# A nanobody against a DUF551 protein, swap by swap

The starting design is a 114-residue nanobody modelled against a DUF551 domain-containing protein from Bacillales. It meets the target with all three of its binding loops, the CDRs, and with part of its framework.

Target: MERLTDEVQTGVFATLKNHKSESGEFSKYEAFYNYSFAVTRLKQFEDAVAPHPIDEWHEDIGDVLWWLFPIQEPPYCGSPLDSNWPNFHTHWTPLIIPGEPDFQNSKEV

Starting design: QVQLVESGGGLVQAGGSLRLSCAASGSVFSDNPSGWYRQAPGKQRELVAAINRRDEIRYADSVKGRFTLSRDNAKNTVYLQMNSLKPEDTAVYYCNVWVRRAYWGQGTQVTVSS

Here is the predicted structure of the unmutated complex.
């Protein structure tokens, strides 16, 4: 998932990338757009951490994180199609894939 | 489609035994993970026993040492042998199998009287 936030000089709040203001002020239309965009991304994160019961999984979903509640061990990453599927988990959450790392830094070291 | 039918439930006194059976409409258990779950009135469904594709079996702590999961691939059937039954084991018991998704049976009632 692409990072939406950036730091501000004070370090108290985050700001949206590509919607910064030098004064920290936005028009009402910019503010509404930024709010709507941020809320949409927050919903994506909330949906991604909400556990789903095992009944809702099917092969088109693919690999996910499998959880046993109450949590006392790490999740299993995979699917019931795996040969080593443990088959004791009660819920699953979507597998969130990170963005590619920035490997252009520290080139001379 | 996979159809599963549980049987073998009933009324039993505490300390007694029951054997549940789960018959499948086809040869699904030899290659696919399966298990037993139960649901008591007003409670969420919980895992009882499960077997994975490598034939490794896991039991819920509450039944470990008393219940035994087994299967007969020639009969397309999985079993749950329940010994030393307690009133808290009273529930509807469901079997499942994972083919491309979970398929469930209709359930069989187990009632343990004190």
């Amino acid at each position: 998932m692409e990072r939406l936030t950036d730091e501000v000089q004070t370090g108290v709040f985050a700001t949206l990338k590509n919607h910064k203001s030098e004064s920290g002020e936005f028009s009402k239309y910019e503010a509404f757009y930024n709010y709507s965009f941020a809320v949409t991304r927050l919903k994506q994160f909330e949906d991604a951490v909400a556990p789903h019961p095992i009944d809702e999984w099917h092969e088109d979903i693919g690999d996910v994180l499998w959880w046993l509640f109450p949590i006392q061990e790490p999740p299993y990453c995979g699917s019931p199609l795996d040969s080593n599927w443990p088959n004791f988990h009660t819920h699953w959450t979507p597998l969130i894939i990170p963005g590619e790392p920035d490997f252009q830094n520290s080139k001379e070291v | 489609q996979v159809q599963l039918v549980e049987s073998g439930g009933g009324l039993v006194q505490a300390g007694g035994s029951l054997r549940l059976s789960c018959a499948a409409s086809g040869s699904v258990f030899s290659d696919n993970p399966s298990g037993w779950y139960r649901q008591a009135p007003g409670k969420q469904r919980e895992l009882v026993a499960a077997i994975n594709r490598r034939d490794e079996i896991r039991y819920a702590d509450s039944v470990k040492g008393r219940f035994t999961l087994s299967r007969d691939n020639a009969k397309n059937t999985v079993y749950l042998q329940m010994n030393s039954l307690k009133p808290e084991d009273t529930a509807v018991y469901y079997c499942n199998v994972w083919v491309r998704r979970a398929y469930w049976g209709q359930g069989t009632q187990v009632t343990v009287s004190s």

Numbering runs sequentially along each chain and follows no antibody scheme. Every structure and outcome here is a computed prediction, unconfirmed by experiment.

CDR1 and CDR2 lie along the target loop from Pro80 to Phe88, where binder Ser34 and Ile51 make backbone hydrogen bonds to target Asn87. In CDR3, Trp98 rests against target Ile54, Trp57, Trp66 and Pro80, while Arg100 pairs with target Glu59. Framework residues Tyr37, Arg45 and Trp104 cover the target's helical Ile54 and Asp55.

Each mutant is compared with the parent sequence, meaning the best design so far. Swaps are always in the binder.

## CDR2 and the target loop around Ser83

The first mutant has glutamine in place of Arg54, in CDR2. Computed scoring against the target places it above the parent sequence. The arginine lies against target Asn84, whereas glutamine hydrogen-bonds to the backbone of target Ser83, and binder Arg53 gains a bond to the backbone of target Asp82. A shorter, uncharged side chain may fit this loop more easily. Gln54 is carried forward.

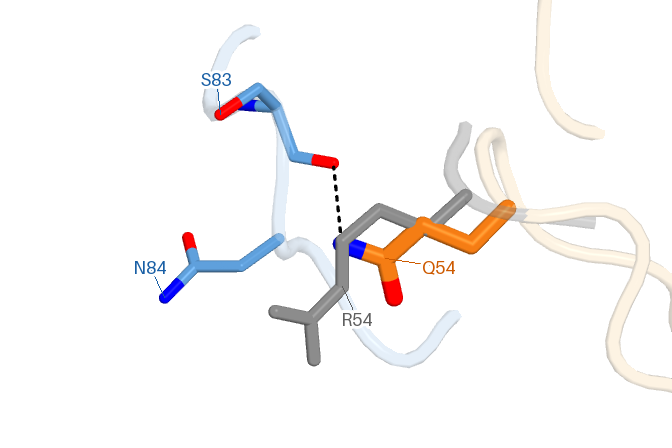
Glutamine in place of Arg54 near target Ser83 and Asn84, with the old side chain gray, the new one orange and target residues blue. The close-ups each come from a single predicted structure, whose polar contacts are dashed; the text follows the consensus of the predictions, so the two can differ.

With glycine in place of Gln54, affinity is estimated to be close to that of the parent sequence. The bond to target Ser83 disappears and the pose shifts: binder Pro33 moves from target Trp85 and Asn87 to Leu81, and binder Tyr37 and Leu47 reach Asn87 as Ser34 lets go. The earlier gain may therefore owe more to removing arginine than to glutamine's bond. The parent keeps Gln54.

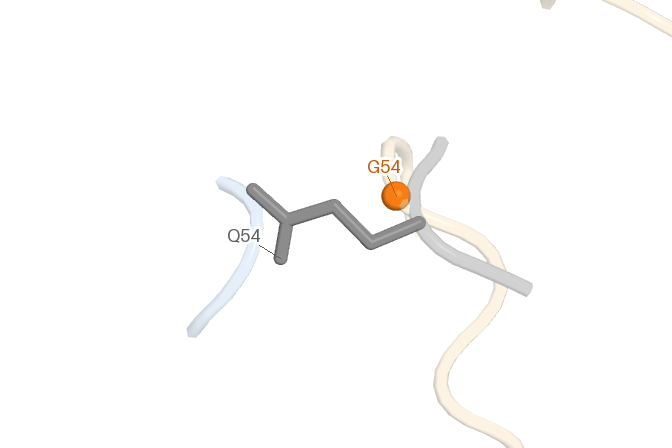
Glycine in place of Gln54, with the old binder laid onto the new pose and no target residue close enough to draw.

Asparagine in place of Gln54 comes with methionine in place of Val99, in CDR3. Predicted affinity decreases. Asparagine finds no steady partner, methionine only grazes target Leu81 as valine does, and binder Arg45 loses its salt bridge to target Asp55. Either swap could be responsible, and neither is kept.

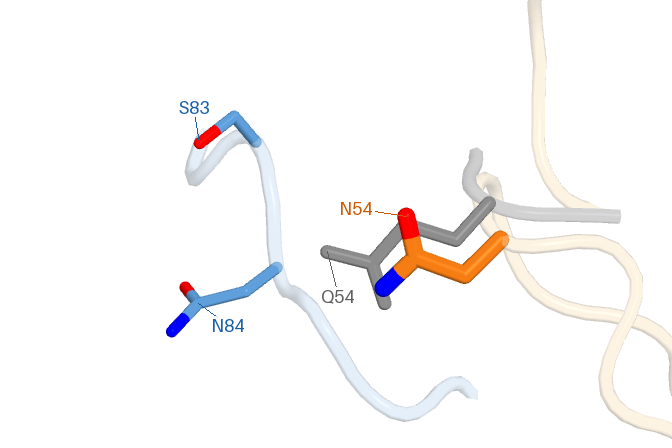
Asparagine in place of Gln54, near target Ser83 and Asn84.

## Around target Asn87 and Phe88

Next come proline in place of Ser34, in CDR1, and leucine in place of Asn96, in CDR3. The prediction places this mutant below the parent sequence. Proline keeps the backbone bond to target Asn87, and leucine only brushes target Ile54 and Asn87. Some contacts form elsewhere, but binder Pro33 leaves target Trp85 and binder Arg53 stops resting on target Leu81. A second consecutive proline may constrain CDR1, though the two effects cannot be separated.

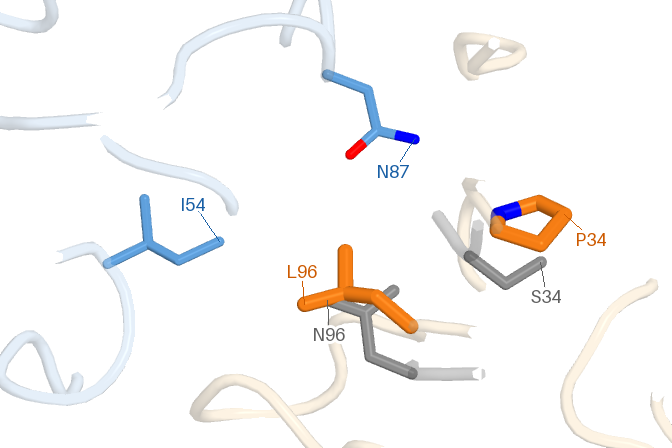
Proline in place of Ser34 and leucine in place of Asn96, with target Ile54 and Asn87.

For histidine in place of Arg58, in CDR2, estimated affinity is higher than the parent's. Both side chains lie against target Phe88, and binder Trp98 now also reaches target Trp85. A compact aromatic ring plausibly suits the phenylalanine better than a long, flexible, charged chain. His58 joins the parent sequence.

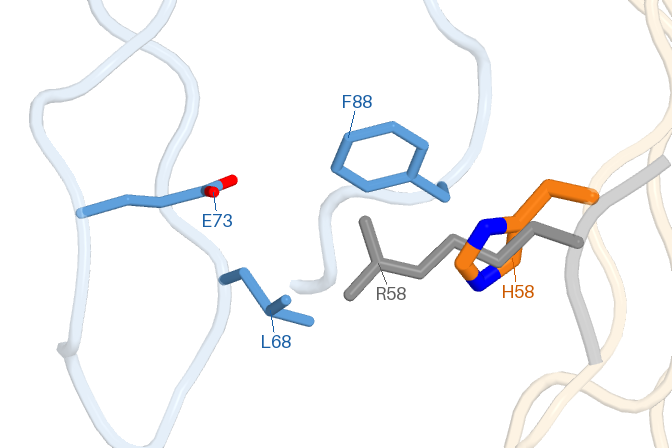
Histidine in place of Arg58, with target Leu68, Glu73 and Phe88.

## The target helix and the Ser83 to Asn87 stretch

This mutant combines glycine in place of Gln54 with isoleucine in place of Ala102, in CDR3. Its modelled affinity increases. Alanine hardly reaches target Trp57, while isoleucine settles against target Ile54 and Asp55. Glycine makes a backbone-to-backbone bond with target Ser83, and binder Asn52 gains bonds to the backbone of target Ser83 and Trp85, although binder Arg53 gives up some contacts.

Glycine alone made little difference in an earlier parent, so added hydrophobic contact at 102 is the likelier cause, but the swaps may cooperate. Both are carried forward.

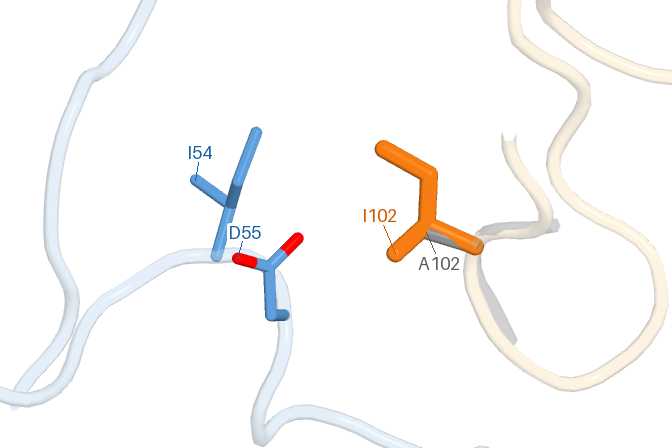
Isoleucine in place of Ala102, beside target Ile54 and Asp55.

Serine in place of Gly54 is computed to rank level with the parent sequence. It keeps the backbone bond to target Ser83 and adds one from its hydroxyl, while binder Asn52 loses its own bond to that residue. This looks like an even trade, and Gly54 stays.

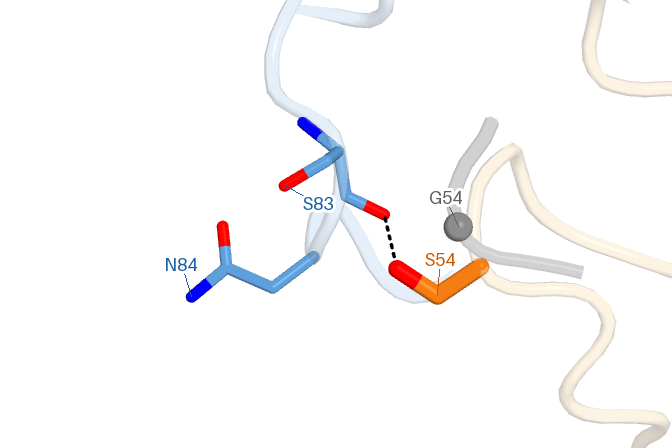
Serine in place of Gly54, near target Ser83 and Asn84.

With arginine in place of Ala50 and phenylalanine in place of Asn52, both in CDR2, affinity is estimated to be far lower than the parent's. In the parent, alanine sits against target Asn87 and asparagine bonds to the target's backbone. The mutant cannot be placed reliably, so its contacts are unknown. Two bulky side chains may crowd this close approach, and phenylalanine cannot supply an amide's hydrogen bonds.

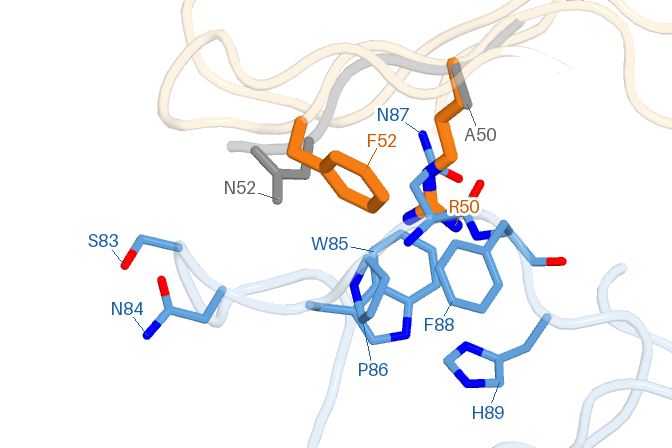
Arginine in place of Ala50 and phenylalanine in place of Asn52, laid onto the parent's pose beside target Ser83 through His89.

## CDR1 and CDR3 across the loop and helix

Valine in place of Pro33, in CDR1, sharply decreases predicted affinity. Valine touches the same target residues, Pro80 and Trp85, but its surroundings rearrange. The backbone bonds to target Asn87 pass from binder Ser34 and Ile51 to Ala50 and Glu56, and binder Trp98 loses target Trp85. Proline's ring probably holds CDR1 in a shape that positions its neighbours.

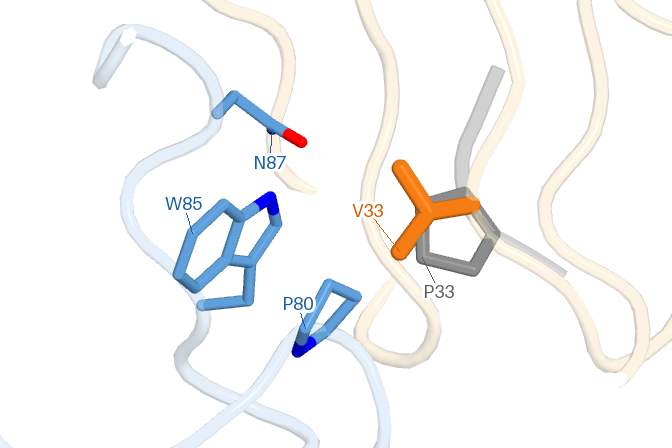
Valine in place of Pro33, with target Pro80, Trp85 and Asn87.

In CDR3, phenylalanine in place of Trp98 accompanies lysine in place of Arg100. Computed scoring puts the pair below the parent sequence. Lysine reproduces arginine's contacts with target Glu59. Phenylalanine keeps target Ile54, Trp57, Pro80 and Trp85 but misses Trp66. The smaller ring is a reasonable suspect, though this mutant alone cannot establish that.

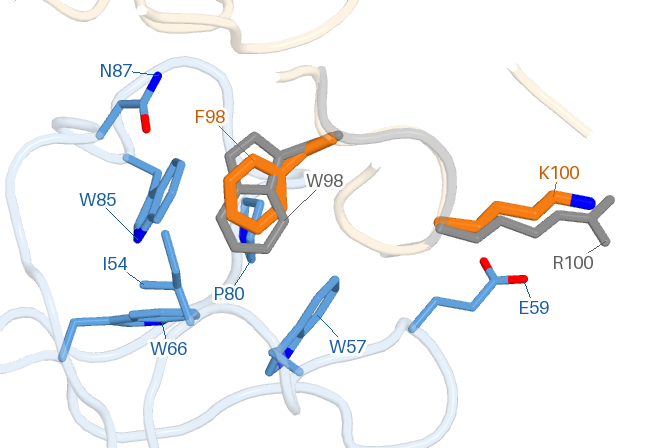
Phenylalanine in place of Trp98 and lysine in place of Arg100, with target residues including Trp57, Glu59, Trp66 and Trp85.

For arginine in place of Ile102, estimated affinity is much lower than the parent's. Arginine still touches target Ile54 and even forms a salt bridge with target Asp55. However, binder Pro33 slips off target Pro80 and Trp85, and binder Ser34 loses target Asn87. Accommodating the long, charged chain seems to cost more elsewhere than the salt bridge returns.

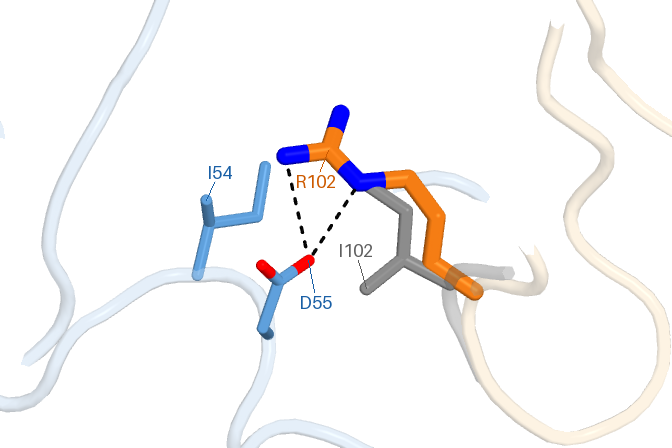
Arginine in place of Ile102, beside target Ile54 and Asp55.

With phenylalanine in place of Pro33, modelled affinity falls steeply. The new ring lies on target Trp85 and Asn87, giving up Pro80, and binder Asn52 and Arg53 lose their bonds to the target loop's backbone. As with valine, a hydrophobic replacement disturbs nearby hydrogen bonds, suggesting that proline's shape is what counts.

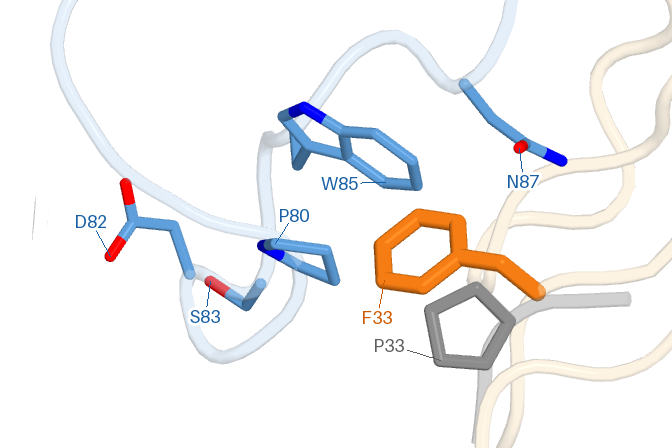
Phenylalanine in place of Pro33, with target Pro80, Asp82, Ser83, Trp85 and Asn87.

Lysine in place of Arg100, now alone, is predicted to rank level with the parent sequence. Both long, positive residues lie against target Glu59 and bond to it backbone to backbone. This points to phenylalanine at 98 as the cause of the earlier pair's decline. Arg100 stays.

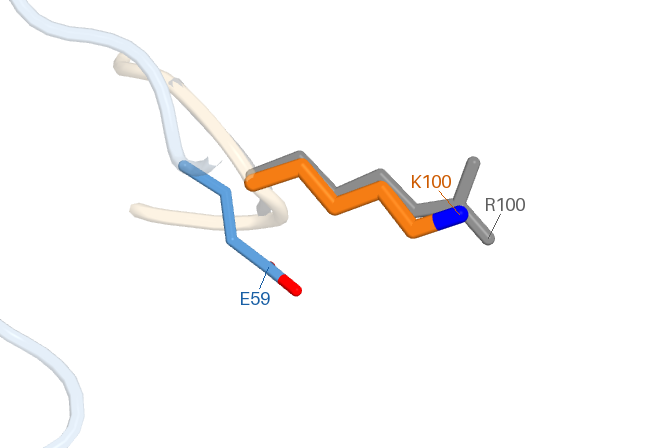
Lysine in place of Arg100, beside target Glu59.

Arginine in place of Ser34 gives an estimated affinity lower than the parent's. The backbone bond to target Asn87 survives, but binder Pro33 trades target Pro80 for Asn87, and binder Asn52 and Arg53 lose bonds to target Ser83 and Leu81, respectively. Like the mutant with proline here, this one keeps its own bond while its neighbours move, so serine may simply be easier to accommodate.

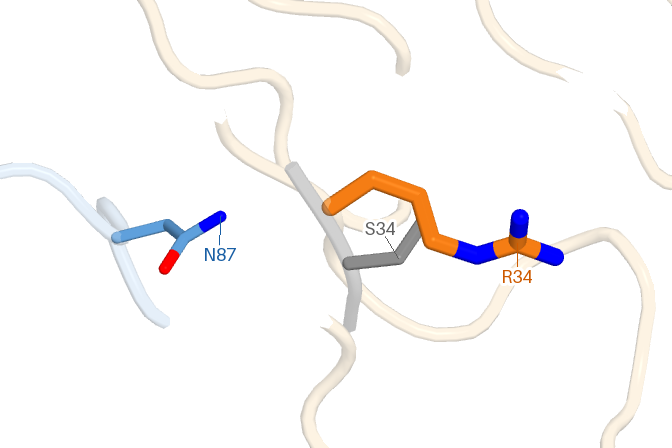
Arginine in place of Ser34, beside target Asn87.

With glycine in place of Ile102, predicted affinity decreases greatly. Glycine has no side chain to cover target Ile54 and Asp55, and only skims target Trp57. Contacts form around target Pro86 and Asn87, but CDR1 loses the same ones as with arginine at 102. Hydrophobic bulk here may help seat the whole nanobody.

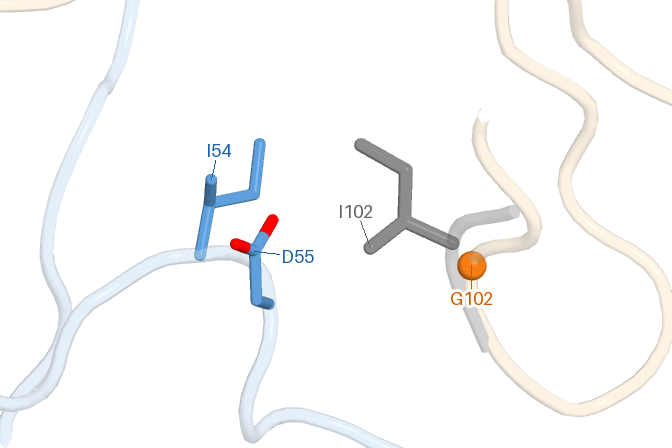
Glycine in place of Ile102, with target Ile54 and Asp55.

## Side chains facing target Leu81 to Phe88 and Ile54

Leucine in place of Asn52 is paired with isoleucine in place of the binder's His58. The prediction places this mutant far below the parent sequence, with no trustworthy pose. Leucine cannot make asparagine's bonds to target Ser83 and Trp85, and isoleucine offers target Phe88 no ring. Either loss could matter.

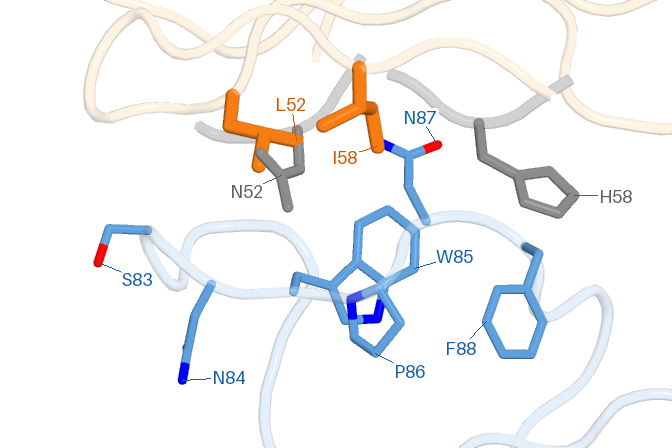
Leucine in place of Asn52 and isoleucine in place of His58, laid onto the parent's pose beside target Ser83 through Phe88.

For leucine in place of Ile102, affinity is estimated to be close to the parent's. Leucine covers target Ile54 and Asp55 too, although binder Trp104 loses contact with that isoleucine. Size and hydrophobicity appear more important than exact branching. Ile102 stays.

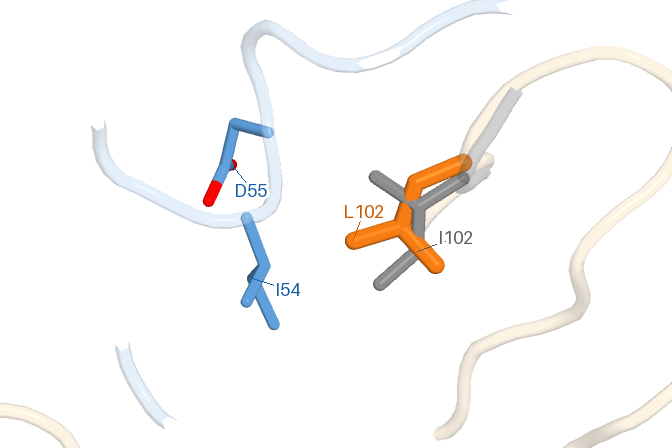
Leucine in place of Ile102, beside target Ile54 and Asp55.

With lysine in place of Arg53 and serine in place of Gly54, modelled affinity is maintained. Lysine preserves the packing and hydrogen bond at target Leu81 and also touches target Ser83. Serine again gains a bond to Ser83 as binder Asn52 loses one. These conservative swaps seem to redistribute contacts without benefit, and neither is kept.

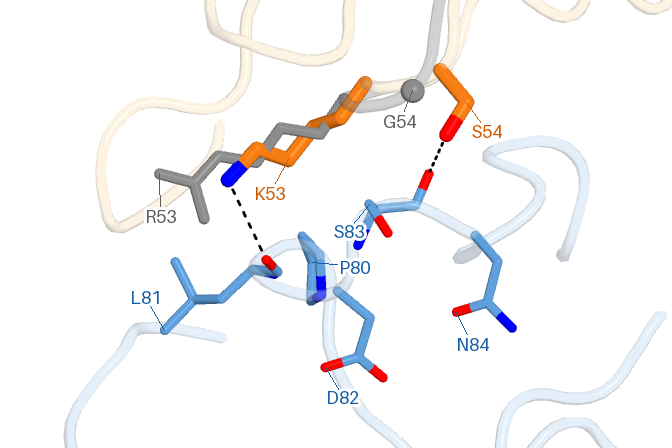
Lysine in place of Arg53 and serine in place of Gly54, with target Pro80 through Asn84.

## The whole interface

The best design has glycine in place of Arg54, histidine in place of Arg58 and isoleucine in place of Ala102. It is predicted to rank far above the starting design, with moderate confidence in its modelled interface.

Final design: QVQLVESGGGLVQAGGSLRLSCAASGSVFSDNPSGWYRQAPGKQRELVAAINRGDEIHYADSVKGRFTLSRDNAKNTVYLQMNSLKPEDTAVYYCNVWVRRIYWGQGTQVTVSS

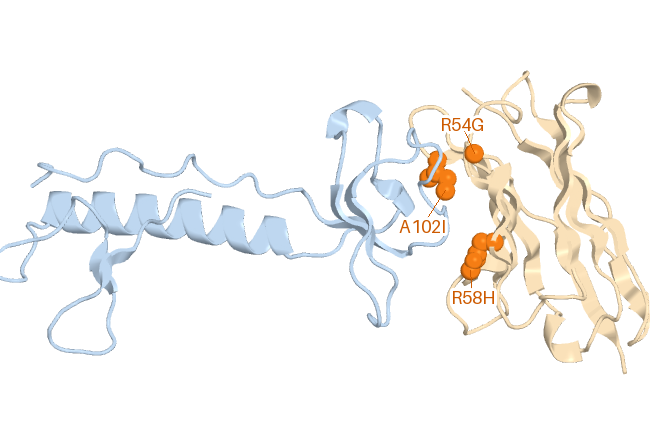
The final complex, with the target pale blue, the binder pale orange and side chains that differ from the start as orange spheres.

The predictions favor a binder that covers this target's hydrophobic surface while hydrogen-bonding along its loop. In CDR3, they favor tryptophan at 98, spanning target Ile54, Trp57, Trp66, Pro80 and Trp85, and isoleucine or leucine at 102 against the helix. Position 100 accepts arginine or lysine. Framework Tyr37, Arg45, Leu47 and Trp104 also make contact, but their preferences are untested.

Along the target loop, the predictions favor binder Pro33 and Ser34, a small glycine or serine at 54, and histidine at 58 against target Phe88. Arginine or lysine appears to serve at 53. Binder Ala50 and Asn52 look worth preserving, although they are changed only in double mutants.

The predictions argue against replacing Pro33, shrinking Trp98, putting arginine at 34, adding bulk at 50 and 52 together, and using glycine or arginine at 102. Even a new salt bridge is a poor bargain when CDR1 loses its modelled contacts with target Pro80, Trp85 and Asn87.